Designing a minibinder against calcium-binding protein

The target, calcium-binding protein: MVEEAIVDCYNESEQVTGLYTMIEDNLAVPFETTVLGVPVTVVRVQLTLRDEIVAVCRRAGTRQTVPLLDLPLPSPPPAGSEWIAAYHHWRRGG

The starting minibinder: MSELERNIAIMKIHLKILKKHMSTKRQRNIYIRAKKVYDFYMARKNGNTENVPEEEISEEELLEFAKEALRELREGLADVAEDIRRGRHHHHQ

Structure prediction before any mutation:
């Protein structure tokens, strides 16, 4: 999975972009989860200028971003969440 | 026109061409990486940050992101031009 996401990538920025596109293409949104005890709806992912993948969350008209690596997943997880797991694995170095 | 504005204007043209002709994962990733810089600039300029992450980015840093994005776009367009020369099929959207 990680290998598929980073094919033809030469540096970490390109690798994160590859992981981002797999997540964007495959992660079923919207889905609900709980962040610090607050229910939120994850509506999409974004890639920051500093090459971090963030979840865009909404609650009652308020928008916030949460680093995707810090986002709790519901049970059962949304379809495509295996690509979030791939991103975790990539971050650990391997 | 500032150096940043000039780089962004050139990026806009290159992004349009790349979007029309890109066909590989690498070309798409170049587009995404450059587009995020363009979108951030436009959101800051227009005061509408709904579709971009909030980031503390100085104008000097944004110029450097724009310069790097433009270098990548030129590589992406060169790659596209080589694909066309070799007769590859292009099917976008």

All structures and binding effects here are computed rather than measured, so they may be mistaken.

Trial 1. The mutations I32L/R33L/V37A lie in the binder's second helix. I32 rests against target T17, Y20 and T21, and V37 against target L49. R33 lies along target S13 and T17, with a hydrogen bond to the S13 backbone and a salt bridge to target D51. Predicted binding is much weaker, so the starting design remains the parent sequence. Of those target partners, L32 keeps only T17, L33 keeps only S13, and A37 hardly reaches L49. Lost nonpolar contact may contribute, but the trial cannot separate the mutations.

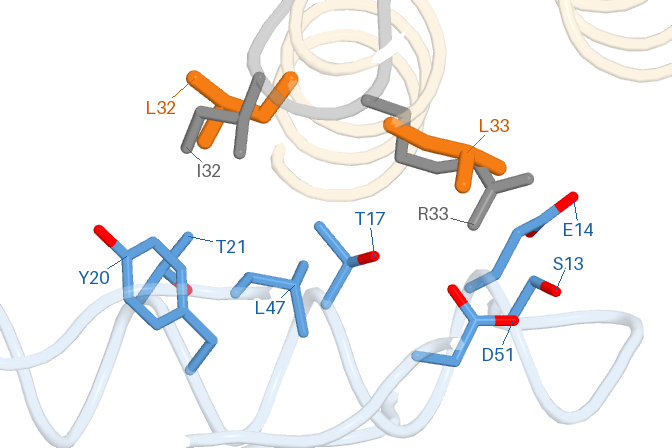
R33L and I32L near target S13, T17, Y20 and D51, with old side chains gray, new ones orange and target residues blue. Dashes in these pictures mark polar contacts in a single prediction; only those that persist from model to model count as bonds in the text.

Trial 2. R33K/K36R/V37E revisits R33 and V37 and also changes binder K36, which touches target L47, T48 and L49, hydrogen-bonds to the T48 backbone and pairs with D51. By the model, this variant is far less likely to bind, and it is dropped. No reliable bound structure emerges, so there are no contacts to interpret. A charged glutamate beside the target's nonpolar L49 is a plausible but unproven cause.

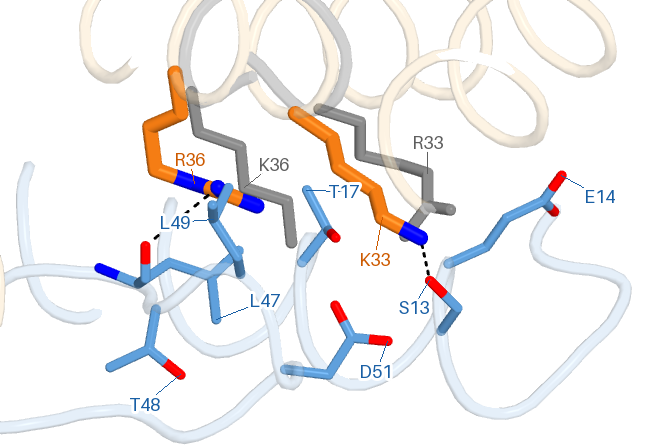
K36R and R33K, with target S13, T17, L47 to L49 and D51.

Trial 3. R33A removes the binder arginine that spans target S13, T17 and D51. Predicted binding is about the same, and the parent sequence stays. A33 only grazes target T17, while binder R26 gains a salt bridge to target E14. The arginine appears dispensable despite its contacts, so its loss alone is unlikely to explain the first two trials.

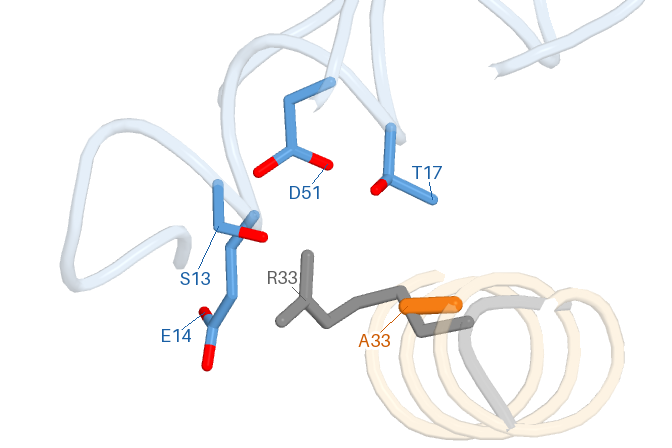
R33A, with target S13, E14, T17 and D51.

Trial 4. K36R alone replaces the binder lysine lying between the target's L47 to L49 stretch and D51. The mutation is expected to enhance affinity, and it enters the parent sequence. R36 keeps the same partners, while binder I32 loses target T17 and binder I57 loses target L49. The contacts do not explain the gain, though arginine's broad guanidinium group may serve the target's T48 backbone and D51 better than lysine's amine.

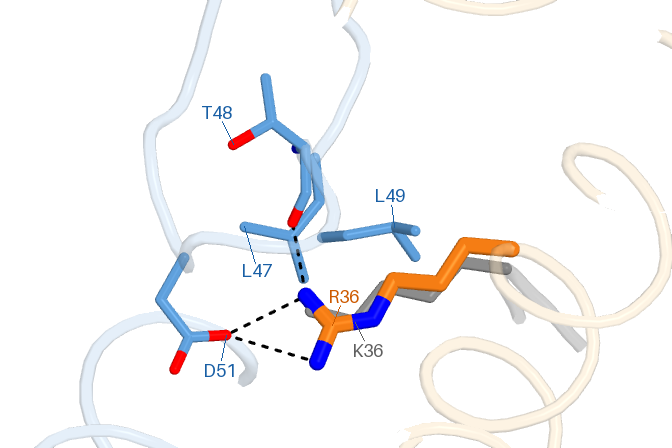
K36R, with target L47, T48, L49 and D51.

Trial 5. F65E puts an acid in the binder's third helix, where the phenylalanine leans on target L49. Predicted binding is weaker, and F65 stays. E65 scarcely meets the leucine, although binder R28 gains contact with target T21. The likely cost is the loss of nonpolar cover for L49, which a carboxylate cannot supply.

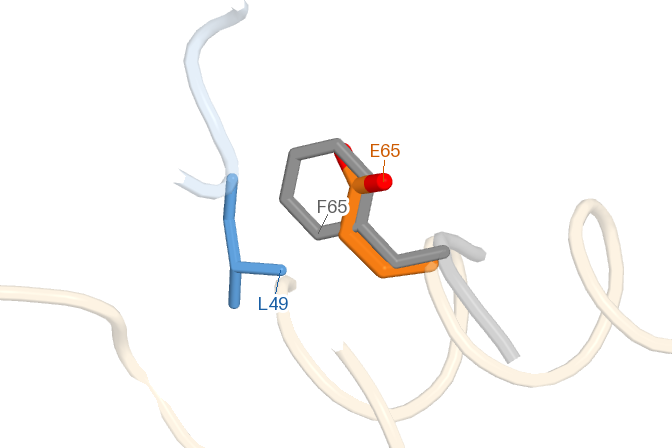
F65E beside target L49.

Trial 6. E56M changes a binder loop residue whose backbone hydrogen-bonds to target R50. The variant is about as likely to bind, by the model, and is not adopted. M56 makes the same bond, and binder I57 regains target L49. A bond made through the backbone probably asks little of the side chain.

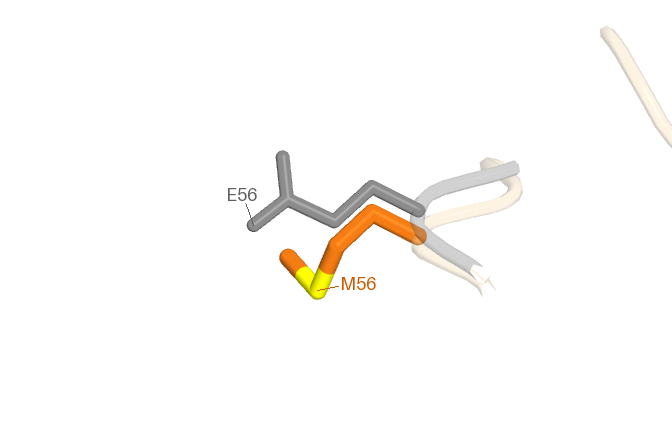
E56M, with no target residue near enough to draw.

Trial 7. I32L now comes alone, at a binder position that touches target Y20 in the current parent sequence. It is expected to reduce affinity, so isoleucine stays. L32 still meets Y20 and binder E50 gains a backbone bond to target R63, but binder R28 loses its salt bridge to target E24. Leucine branches farther from the backbone than isoleucine, and that shape may fit this target helix less well. It could account for part of the loss in trial 1.

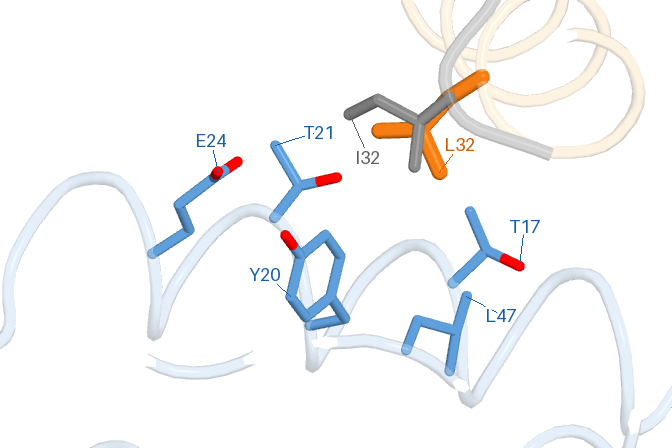
I32L, with target T17, Y20, T21, E24 and L47.

Trial 8. R44K/P53A/E56D alters binder R44, which has no lasting contact with the target, P53, a loop residue resting on target Q46 and T48, and E56, whose backbone bonds to target R50. Predicted binding hardly changes, and the parent sequence is kept. K44 stays unengaged, A53 only brushes target Q46, T48 and T65, and D56 keeps the backbone bond. The proline's contacts seem to add little.

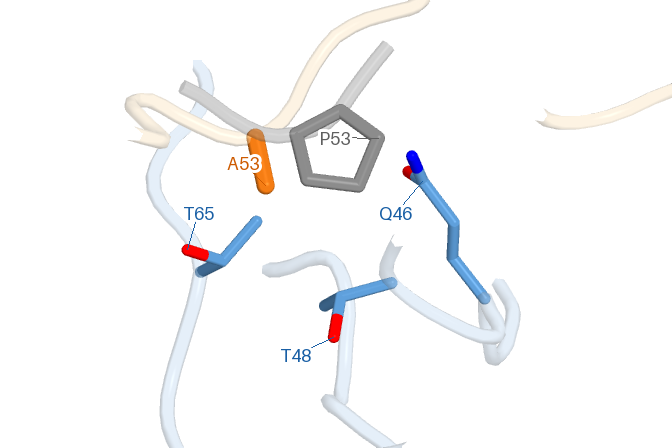
P53A, with target Q46, T48 and T65.

Trial 9. R28D/R36A/E56R changes three binder charges. R28 forms salt bridges with target E24 and D25, R36 engages target L47 to L49 and D51, and E56 bonds to target R50. This design is much less likely to bind, by the model, and is discarded. D28 disengages, A36 only skims target L49, and R56 hardly reaches target R50. Losing both arginines' salt bridges and bringing like charges together are plausible causes, though the shares are unknown.

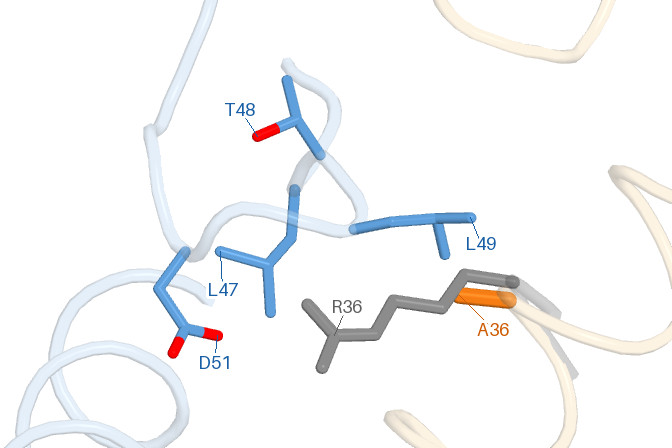
R36A, with target L47, T48, L49 and D51.

Trial 10. N29T/I32F/R33I reworks the middle of the binder's second helix. N29 touches target T17 and hydrogen-bonds to T21, I32 meets target Y20, and R33 bonds to target S13, T17 and D51. The combination is expected to reduce affinity sharply, and none of it is kept. On the target, T29 touches E14 and T17, F32 reaches T17, Y20 and L47, and I33 touches S13, E14 and T17. However, the replaced residues' polar bonds are gone, as are binder R28's salt bridges to target E24 and D25. The bulky ring may shift the helix, echoing the disturbance seen with L32, but its effect is not isolated.

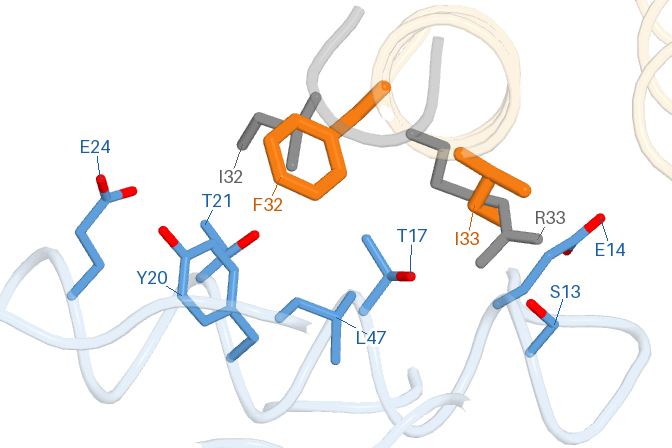
R33I and I32F, with target S13, E14, T17, Y20 and L47.

Trial 11. K25N shortens a lysine in the binder's second helix that hydrogen-bonds to the backbone of target A5. No real change in affinity is expected, and the parent sequence stands. N25 makes no persistent contact, which suggests the lysine's bond is worth little.

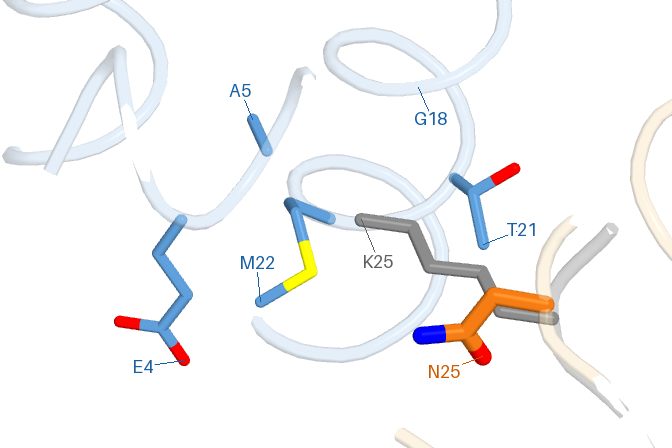
K25N, with target E4, A5, G18, T21 and M22.

Trial 12. K25R/N29I/I32V changes the binder residues that meet the target's A5 backbone, its T17 and T21, and its Y20, respectively. Predicted binding is stronger, and all three mutations join the parent sequence. R25 hydrogen-bonds to target T21 and the backbones of A5 and G18. I29 sits against target C9 and T17, and V32 against T17 and Y20. Binder R26 also settles against target D8 and Y10, bonding to the D8 backbone, while binder R33 gives up target D51. A richer hydrogen-bond donor and compact, beta-branched neighbors may seat the helix better, but no single mutation can take the credit.

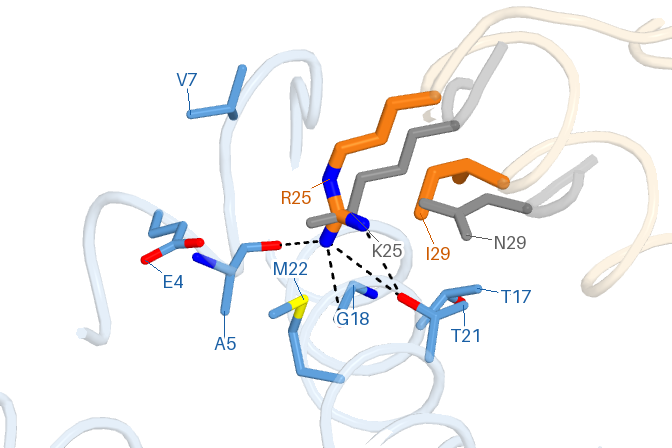
K25R and N29I, with target A5, V7, T17, G18 and T21.

Trial 13. I13T makes a residue in the binder's first helix more polar, at a site with no sustained target contact. By the model, binding is about equally likely, so I13 stays. T13 does not engage the target either, which probably explains the indifference.

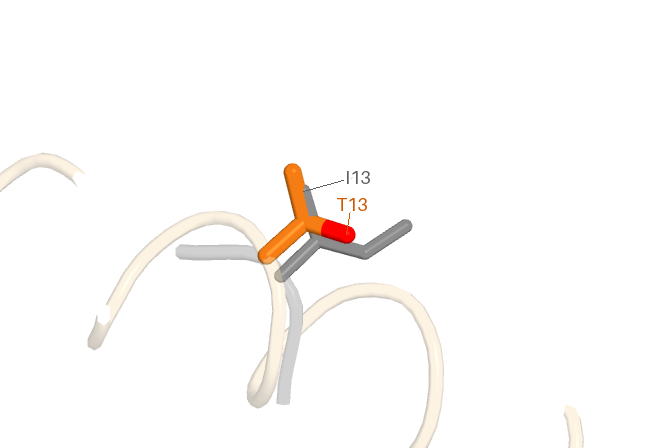
I13T, with no target residue within drawing range.

Trial 14. F40Q/N51G/E56D involves binder F40, a second-helix residue against target L49, N51, a loop residue bonded to target R44 and Q46, and E56, bonded to target R50. Predicted binding holds level, and the mutations are left out. Q40 still touches target L49, G51 makes a backbone bond to target R44, and D56 keeps its bond. Binder P53 loses target Q46, and binder E55 its bond to the target's R50 backbone. Glutamine's uncharged chain may provide enough cover for L49 here.

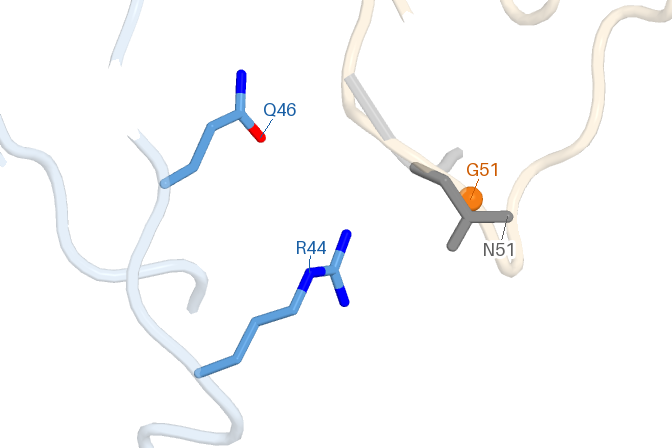
N51G, with target R44 and Q46.

Trial 15. N51G/P53A/D79S removes the binder asparagine bonded to target R44 and Q46, the proline on target Q46 and T48, and a third-helix aspartate that does not engage the target. Affinity is expected to stay much the same, and the parent sequence is unchanged. None of the new residues holds a contact, while binder R25 picks up target V7. This part of the loop appears to contribute little.

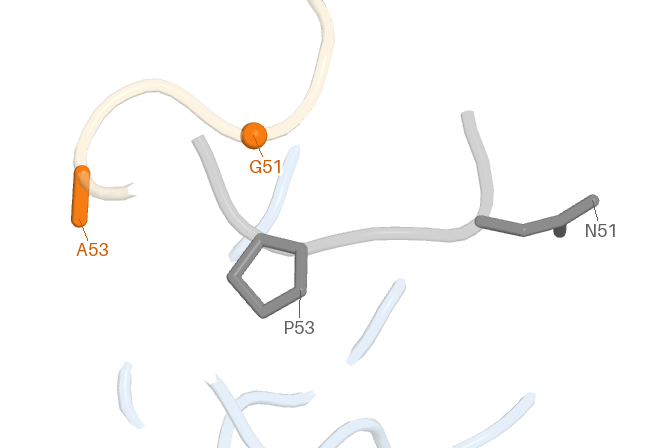
P53A and N51G, with the old binder overlaid on the new pose and no target residue close enough to draw.

Trial 16. E50W/E56Y/I57M also lies in the binder's loop. E50 has a backbone bond to target R44 and a salt bridge to target R58, E56 bonds to target R50, and I57 touches target L49. The variant is neither more nor less likely to bind, by the model, and is set aside. W50 lies against target V56, R63 and T65, Y56 disengages, and M57 keeps target L49. Binder N51 and P53 lose their hold on target Q46, and P53 on T48 too. The loop seems to trade one set of modest contacts for another.

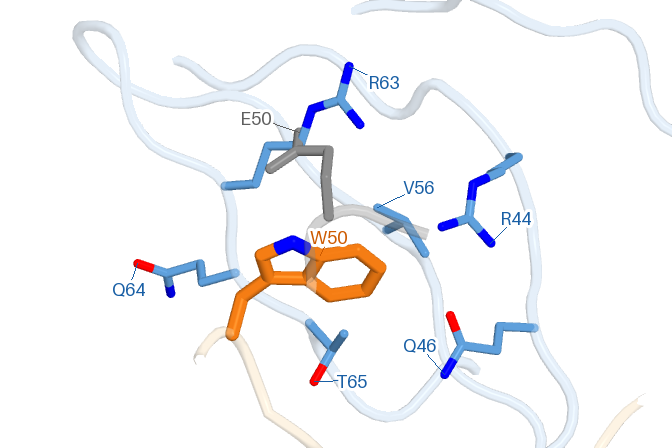
E50W, with the old binder overlaid on the new pose, near target R44, V56, R63 and T65.

Trial 17. N48D adds a negative charge at a binder loop position with no regular target partner. Predicted binding is essentially unchanged, and N48 is retained. D48 finds no partner either, so its charge probably goes unfelt.

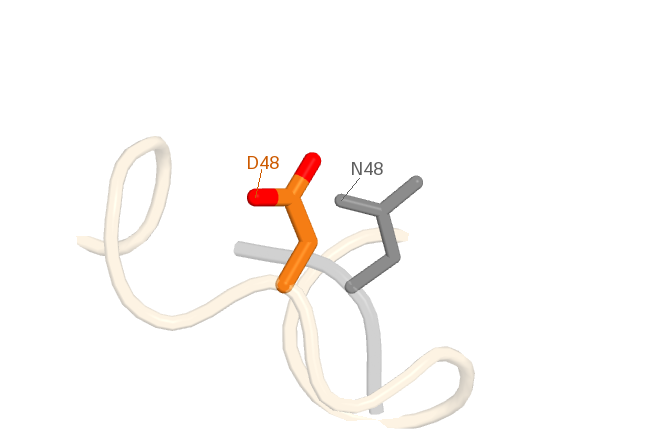
N48D, with no target residue near enough to show.

Trial 18. N51G alone removes the binder side chain at the position bonded to target R44 and Q46. It is expected to leave affinity about where it was, and is not carried forward. G51 just grazes target R63, binder P53 leaves target Q46 and T48, and binder E55 loses its bond to the target's R50 backbone. Again these loop contacts look expendable.

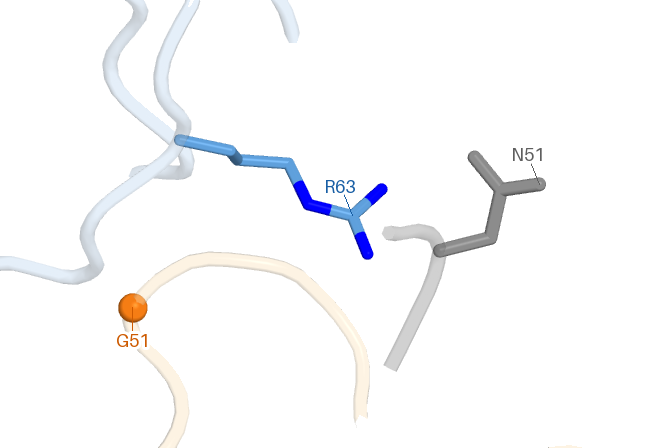
N51G, with the old binder overlaid on the new pose, beside target R63.

The best design comes from trial 12 and carries K25R/N29I/I32V/K36R. Its predicted binding is much stronger than that of the starting design, and its interface is modelled with confidence.

Its sequence: MSELERNIAIMKIHLKILKKHMSTRRQRIIYVRAKRVYDFYMARKNGNTENVPEEEISEEELLEFAKEALRELREGLADVAEDIRRGRHHHHQ

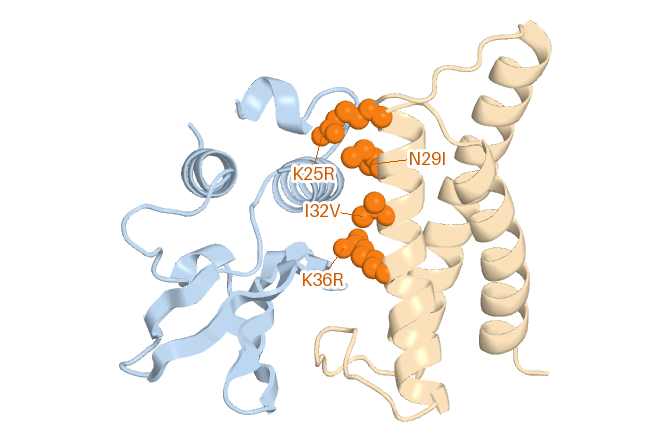
The final complex, with the target pale blue, the binder pale orange and the mutated side chains as orange spheres.

The predictions favor an interface carried by the binder's second helix, with support from the third. Position 36 prefers arginine to lysine for reaching the target's T48 backbone and D51. Target L49 appears to want nonpolar neighbors: binder F65 has direct support, V37 was changed only in combinations, and position 40 tolerates glutamine in the one setting tried. Along the target surface around T17, Y20 and T21, the favored set is binder R25, I29 and V32, supported as a group. Binder R28 complements target E24 and D25, though it was never tested alone.

The predictions argue against leucine at binder position 32 and glutamate at 65. Less certainly, they disfavor a bulky ring at 32, alanine or glutamate at 37, an acid at 28 and alanine at 36. Binder position 33 tolerates alanine, and loop positions 48, 50, 51, 53 and 56 accept several changes with little predicted effect, so a visible contact need not be an important one.